Biochemist: The target is the probable chemoreceptor glutamine deamidase CheD from Burkholderiales.

Target sequence: MPSPERPAPPGTASLPGRPHGKAHAHAGQHLFLMPGQWYFGHQPSQIRTLLGSCVAVTLWHPGRRVGGMCHFLLPQRHNAPAPGCVNEYDGRYGNEAVAMLVHELEKLKLRPGEFIAHLYGGADTMPDQAGVKLNVGERNIEMGWQLIDRHGFQLDGVDVGDHIPRTVTLAMDTGQVEVRRGRRH

Starting minibinder: PSEIERDFEKYKDNPAFSALHQMVKLVKGDNYSEEKFQELAKKFKEEFKNLSKKQKKVAKKIIKRVFD

Here is the predicted structure of the unmutated complex.
């Protein structure tokens, strides 16, 4: 059967590698999320990302076999868009990335409390020294934790902190999450 | 220009502020690299000890504004 084809409108087309928005995925794809990207749906067979100080939140609905992941860099921004203006949200910021995931699940008439959530990443590569606190990982973990609690997701897995990078893979057929911890050199 | 950008211009020849500025550009740009960020953060922390008391206060304000 021929698929319907719709050309993207000029000026609104997403280019491959759009860095701070919803990733494009097709059925069966091994989707890799870059920093600031997120995805929600059912199209890919897996979603993978690599984390240092950044944090990933995964969501999975076992009954509907739908879910997603975000990869955020910073907890929030001072110049955030007005609440509810999701078209202006930026996936680099944890509060906005999770809000976009929630927006997507609500379009399906689902509730956050029906989703299993996992929290990963936030490695701290440089402890506080000489009175300077630069702990982006810790701040991202705190934001991720607060967002999971605030929305009432069912937290099921956590692997955060330390000084070790992580590769996280969400299997979109089962909702299982594999975490591989790297070595620091 | 924002207050943060004016501070970076004022201290543009300072190695700690140069490293910090690059960190800010990296997180606000389109091409984030964790390896580059960690390299810059290490450089910043190494150079931070050489800052004056006033300069340390300015650097901490920027860090809180951008990364906190």
């Amino acid at each position: 059967m021929p698929s319907p084809e719709r050309p993207a409108p000029p000026g609104t087309a997403s280019l491959p590698g759009r860095p701070h928005g919803k990733a494009h995925a097709h059925a069966g794809q091994h989707l890799f999320l870059m920093p600031g990207q997120w995805y929600f749906g059912h199209q890919p067979s897996q979603i993978r990302t690599l984390l240092g100080s950044c944090v990933a939140v995964t969501l999975w609905h076992p009954g509907r076999r739908v879910g997603g992941m975000c990869h955020f860099l910073l907890p929030q921004r001072h110049n955030a868009p007005a609440p509810g203006c999701v078209n202006e949200y930026d996936g680099r910021y944890g509060n906005e990335a999770v809000a976009m995931l929630v927006h997507e699940l609500e379009k399906l008439k689902l509730r956050p409390g029906e989703f299993i959530a996992h929290l990963y990443g936030g490695a701290d590569t440089m402890p506080d020294q000489a009175g300077v606190k630069l702990n982006v990982g810790e701040r991202n973990i705190e934001m991720g934790w607060q967002l999971i609690d605030r929305h009432g997701f069912q937290l099921d897995g956590v692997d955060v902190g330390d000084h070790i990078p992580r590769t996280v893979t969400l299997a979109m057929d089962t909702g299982q999450v594999e975490v591989r911890r790297g070595r620091r050199h | 220009p924002s207050e943060i950008e004016r501070d970076f211009e004022k201290y543009k020849d300072n190695p700690a502020f140069s490293a910090l500025h690059q960190m800010v550009k990296l997180v606000k740009g389109d091409n984030y690299s964790e390896e580059k960020f960690q390299e810059l953060a290490k450089k910043f922390k190494e150079e931070f000890k050489n800052l004056s008391k006033k300069q340390k206060k300015v650097a901490k304000k920027i860090i809180k504004r951008v990364f906190d």

Structural biologist: All structures and shifts in binding here come from computation, not measurement.

Biochemist: What does E34->D do in the binder's third helix?

Structural biologist: E34 touches target G52 and S53, hydrogen bonding to the serine's backbone and side chain. The swap is predicted to be neutral. Aspartate packs less against S53 but keeps those bonds, which may suffice. Only improvements carry forward, so the starting binder remains the template.

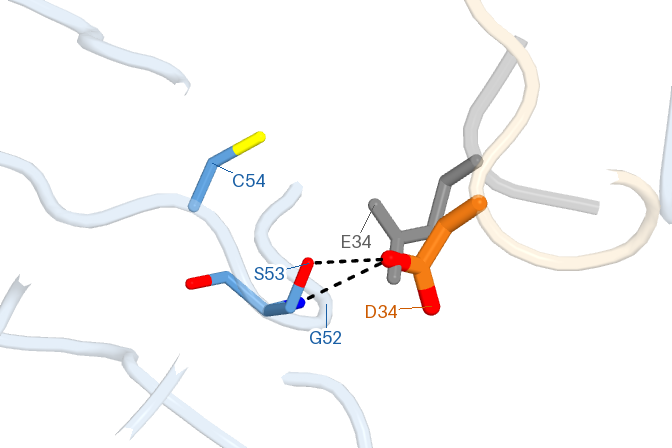
E34->D beside target G52, S53 and C54, with the old side chain gray, the new one orange and target residues blue. These views use one predicted model apiece and draw its polar contacts as dashes; the text follows the consensus of the predictions, so the two can differ.

Biochemist: And E34->K, facing the same glycine and serine?

Structural biologist: It is expected to hurt badly. The binder cannot be placed reliably, perhaps because lysine cannot accept hydrogen bonds from target S53 as either acid can.

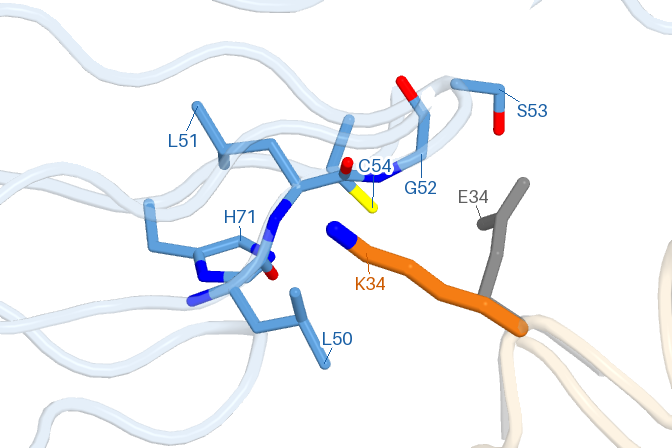
E34->K laid onto the template's pose, near target G52, S53 and C54.

Biochemist: What about F48->L, further along that helix?

Structural biologist: F48 rests against target V132. With leucine the modelled interface improves, and this becomes the template. L48 touches target Q129 as well as V132; binder K56 and K60 also reach V132, and K56 bonds to the target's A130 backbone. A smaller side chain may let this target loop settle closer.

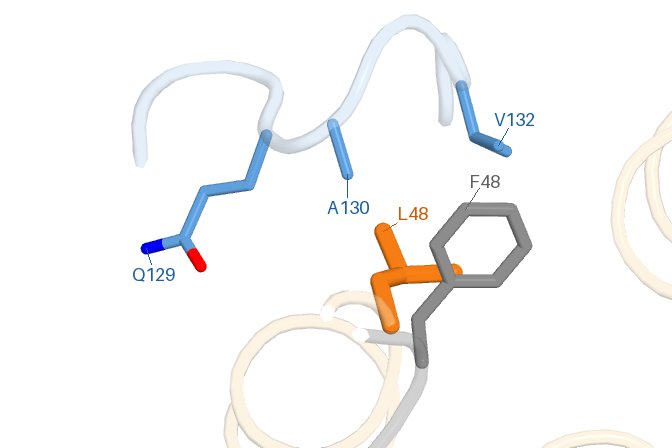
F48->L with target Q129, A130 and V132.

Biochemist: How does R65->Q + D68->W fare?

Structural biologist: R65, in helix 4, touches target H78; terminal D68 has a backbone hydrogen bond to target Q76 and a salt bridge with R139. The pair is computed to be strongly unfavorable. Q65 only grazes H78, while W68 lies against target K133 and R139 without the bridge. Losing that charge pairing may matter, though neither swap is isolated.

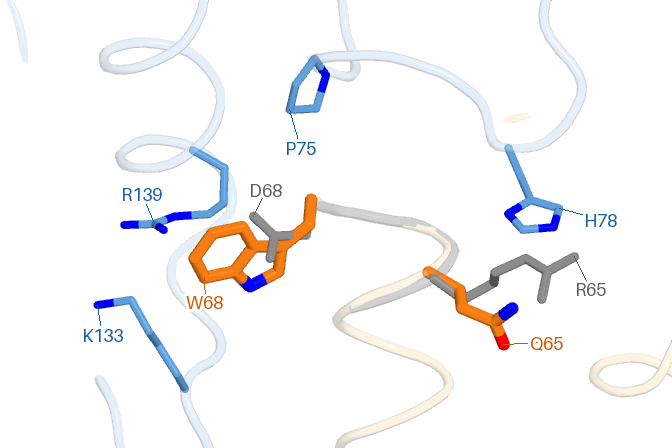
R65->Q + D68->W with target H78, K133 and R139.

Biochemist: And K28->Q, in helix 2?

Structural biologist: K28 hydrogen bonds through its backbone to target R92. The predicted effect is neutral. Glutamine keeps the bond, which presumably depends little on this side chain.

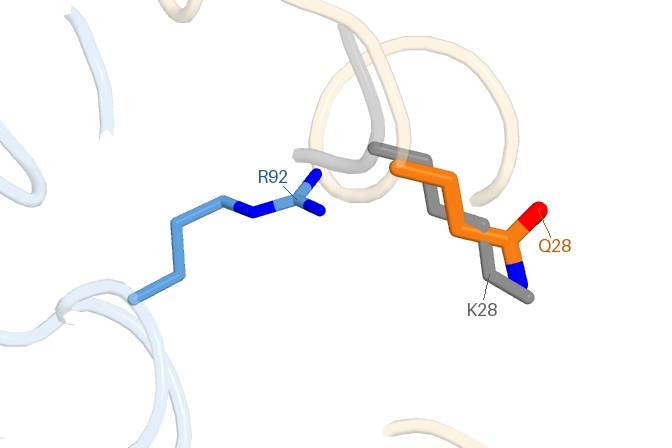
K28->Q beside target R92.

Biochemist: What happens next door with V27->S?

Structural biologist: V27 contacts target L74, and its backbone bonds to target R92. The modelled interface deteriorates sharply. Serine still meets L74, but the bond disappears; a small polar group probably seats the helix poorly against leucine.

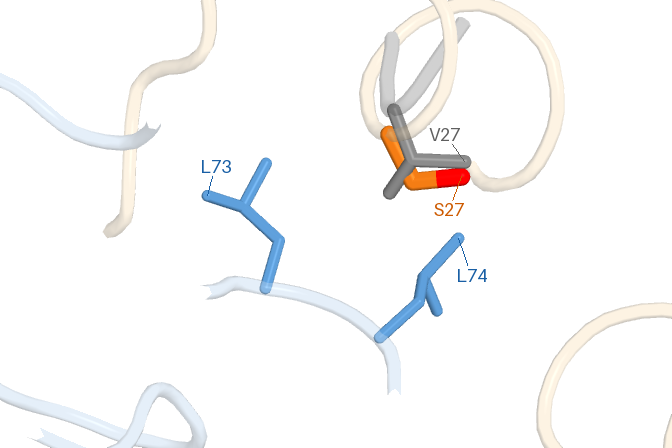
V27->S with target L73 and L74.

Biochemist: What about Y32->P + V66->M?

Structural biologist: Y32, in a binder loop, nestles against target P35, C54 and L73, while V66 in helix 4 hardly reaches target L74. This design is predicted to be highly deleterious, with no dependable placement. Proline may distort the loop as well as remove the ring, but methionine could contribute.

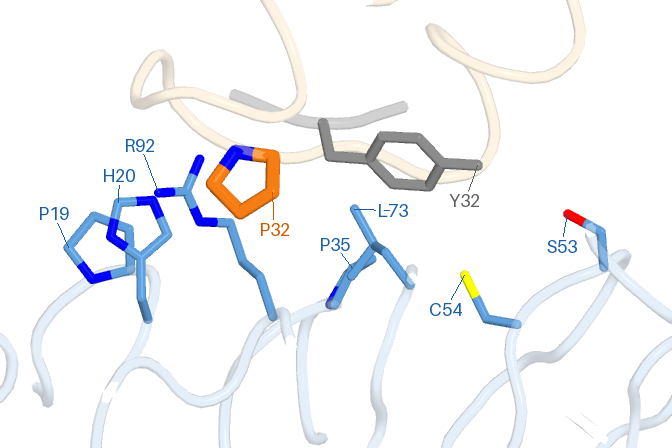
Y32->P near target P35, C54 and L73.

Biochemist: And K49->R, in helix 3?

Structural biologist: K49 only brushes target A130. The swap is expected to make little difference. Arginine stays just as peripheral and keeps the charge, which probably explains why.

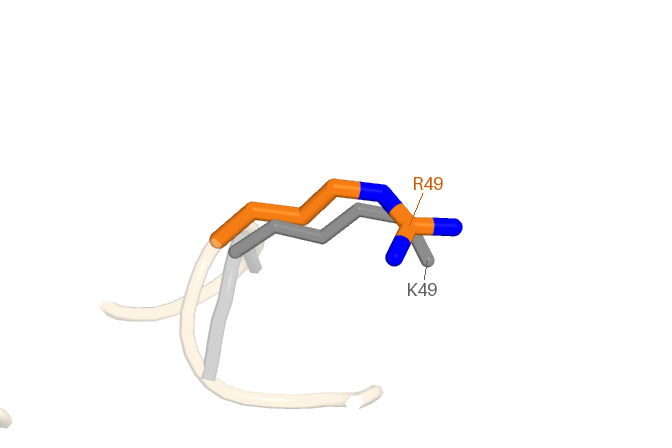
K49->R, with no target residue close enough to draw.

Biochemist: What comes of V27->P + K45->E?

Structural biologist: V27 meets target L74 and R92; K45, in helix 3, touches target M126 and L134 and bonds to the M126 backbone. Together the swaps are computed to be very unfavorable. No trustworthy bound arrangement emerges. Proline could disturb helix 2, and glutamate could repel target D128.

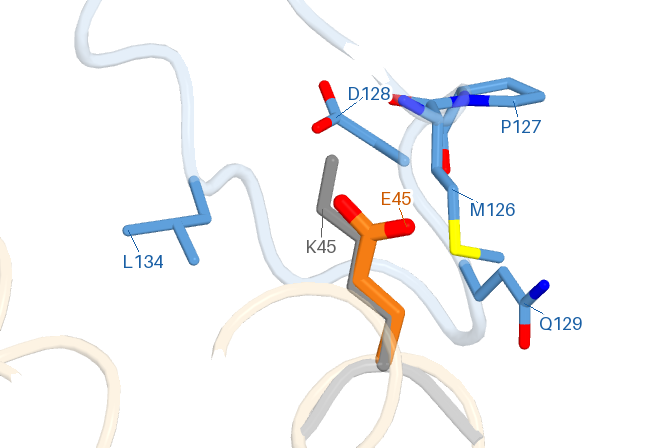
K45->E laid onto the template's pose, near target M126, D128 and L134.

Biochemist: How about Y32->M alone?

Structural biologist: The tyrosine spans target P35, C54 and L73, and replacing it is expected to hurt greatly. Methionine retains P35 and L73 but misses C54, suggesting that a flexible chain cannot fill this patch as the broad ring does.

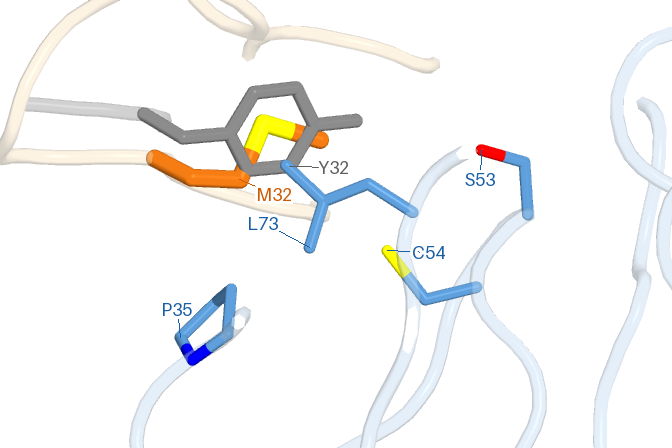
Y32->M with target P35, C54 and L73.

Biochemist: And A41->N + E46->D, both in helix 3?

Structural biologist: A41 has scant contact with target L134, as does E46 with target Q129. The pair is predicted to be beneficial and joins L48 in the template. N41 now meets target M126, while D46 stays marginal. Binder K45 trades packing against target M126 and L134 for a hydrogen bond to the L134 backbone. That rearrangement may fit the loop better, but neither swap can take sole credit.

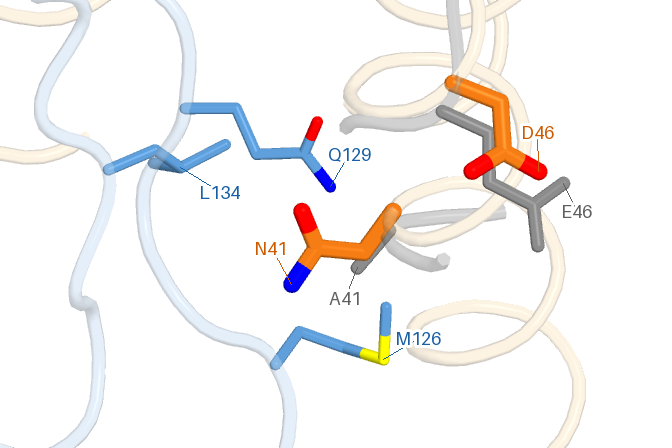
A41->N + E46->D with target M126, Q129 and L134.

Biochemist: What does K42->P do?

Structural biologist: K42 leans on target M126. The modelled interface deteriorates. Proline keeps that contact, and binder Q38 and K45 even gain packing, so the contacts don't explain it. Strain in helix 3 might.

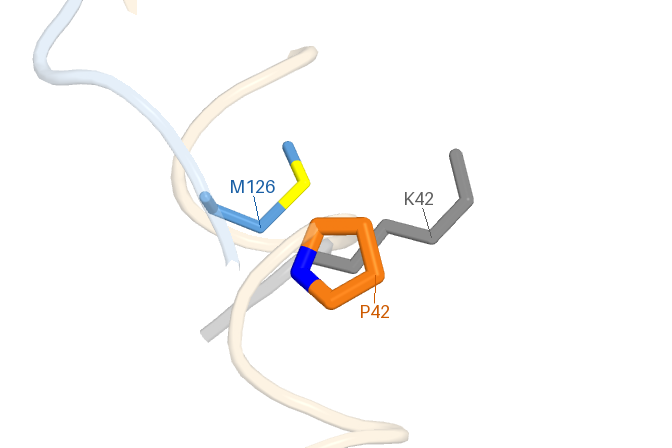
K42->P beside target M126.

Biochemist: And E34->P + K45->F?

Structural biologist: E34 bonds to target S53; K45 now bonds to the backbones of target M126 and L134 and forms a salt bridge with D128. The design is predicted to be severely deleterious. Its position on the target is uncertain, plausibly because neither new side chain can make those polar links.

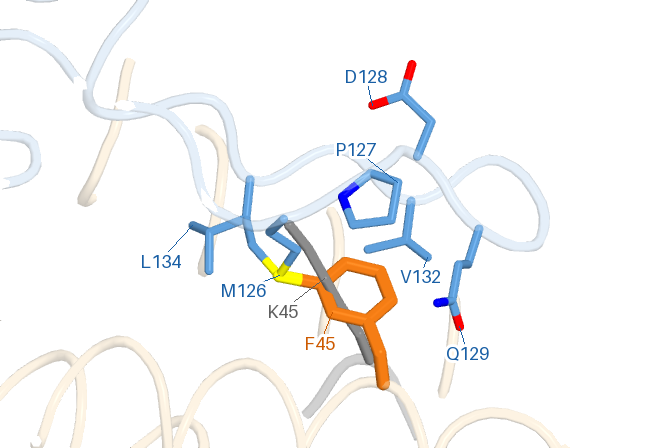
K45->F near target M126, D128 and L134.

Biochemist: What about E34->A + K45->E, starting from those same contacts?

Structural biologist: That is computed to be strongly unfavorable too, again without a reliable placement. Alanine lacks the acid group, and glutamate may repel target D128; their shares cannot be separated.

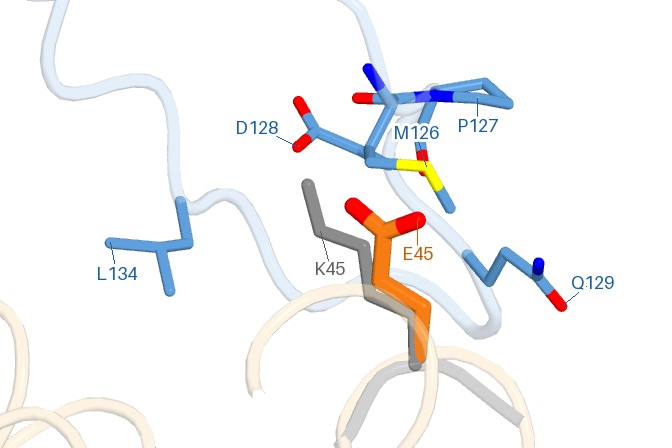
K45->E overlaid on the template's pose, beside target M126, P127 and D128.

Biochemist: How does D68->G fare?

Structural biologist: D68 forms a salt bridge with target R139, and its backbone bonds to target Q76 and R139. Glycine is expected to hurt substantially. It only skims R139, and binder F37 loses target V136, although binder N41 and K45 gain bonds to target N135. As the tryptophan design also suggests, the acid probably anchors this end.

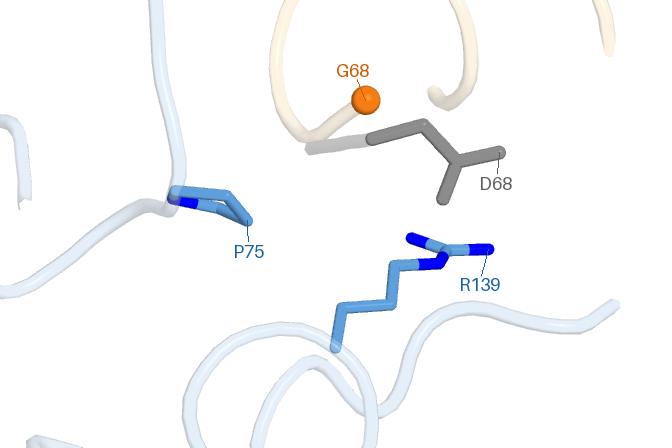
D68->G with target P75 and R139.

Biochemist: And V27->I + L48->Y?

Structural biologist: V27 engages target L74 and R92, and L48 touches target Q129 and V132. The modelled interface deteriorates markedly. Isoleucine keeps its partners and adds target L73, whereas tyrosine loses Q129, and binder K56 and K60 let go of V132. K60 also loses its bond to target G131. An aromatic ring may hold the loop away, as inferred for F48, but isoleucine could share the blame.

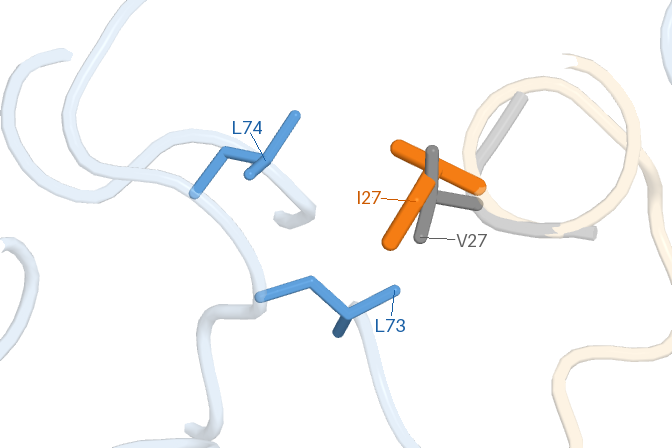
V27->I with target L73 and L74.

Biochemist: Which design comes out best overall?

Structural biologist: The one carrying A41->N + E46->D + F48->L. It is computed to be far more favorable than the start, with a confidently predicted interface.

Final sequence: PSEIERDFEKYKDNPAFSALHQMVKLVKGDNYSEEKFQELNKKFKDELKNLSKKQKKVAKKIIKRVFD

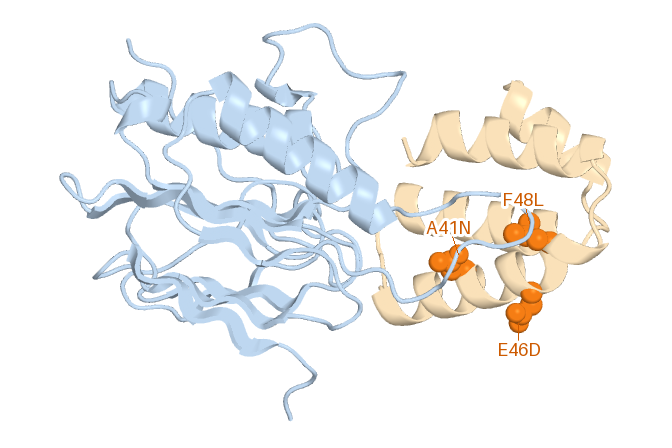
The final complex, with the target pale blue, the binder pale orange and the side chains from A41->N + E46->D + F48->L as orange spheres.

Biochemist: So what does this target want from a binder?

Structural biologist: The predictions favor an acid at binder position 34 for target S53, aspartate at 68 for target R139, and tyrosine at 32 across target P35, C54 and L73. Binder V27 suits target L74, while M23, F37 and F67, never varied, supply nonpolar contacts around target L134 and V136.

Along the target's M126 to L134 loop, they favor leucine over an aromatic ring at binder 48, N41 together with D46, and probably lysine at 45, though that is never swapped alone. Binder positions 28 and 49 tolerate mild swaps. They argue against a positive charge at 34, serine at 27, losing the ring at 32 or the acid at 68, and proline in the contacting helices.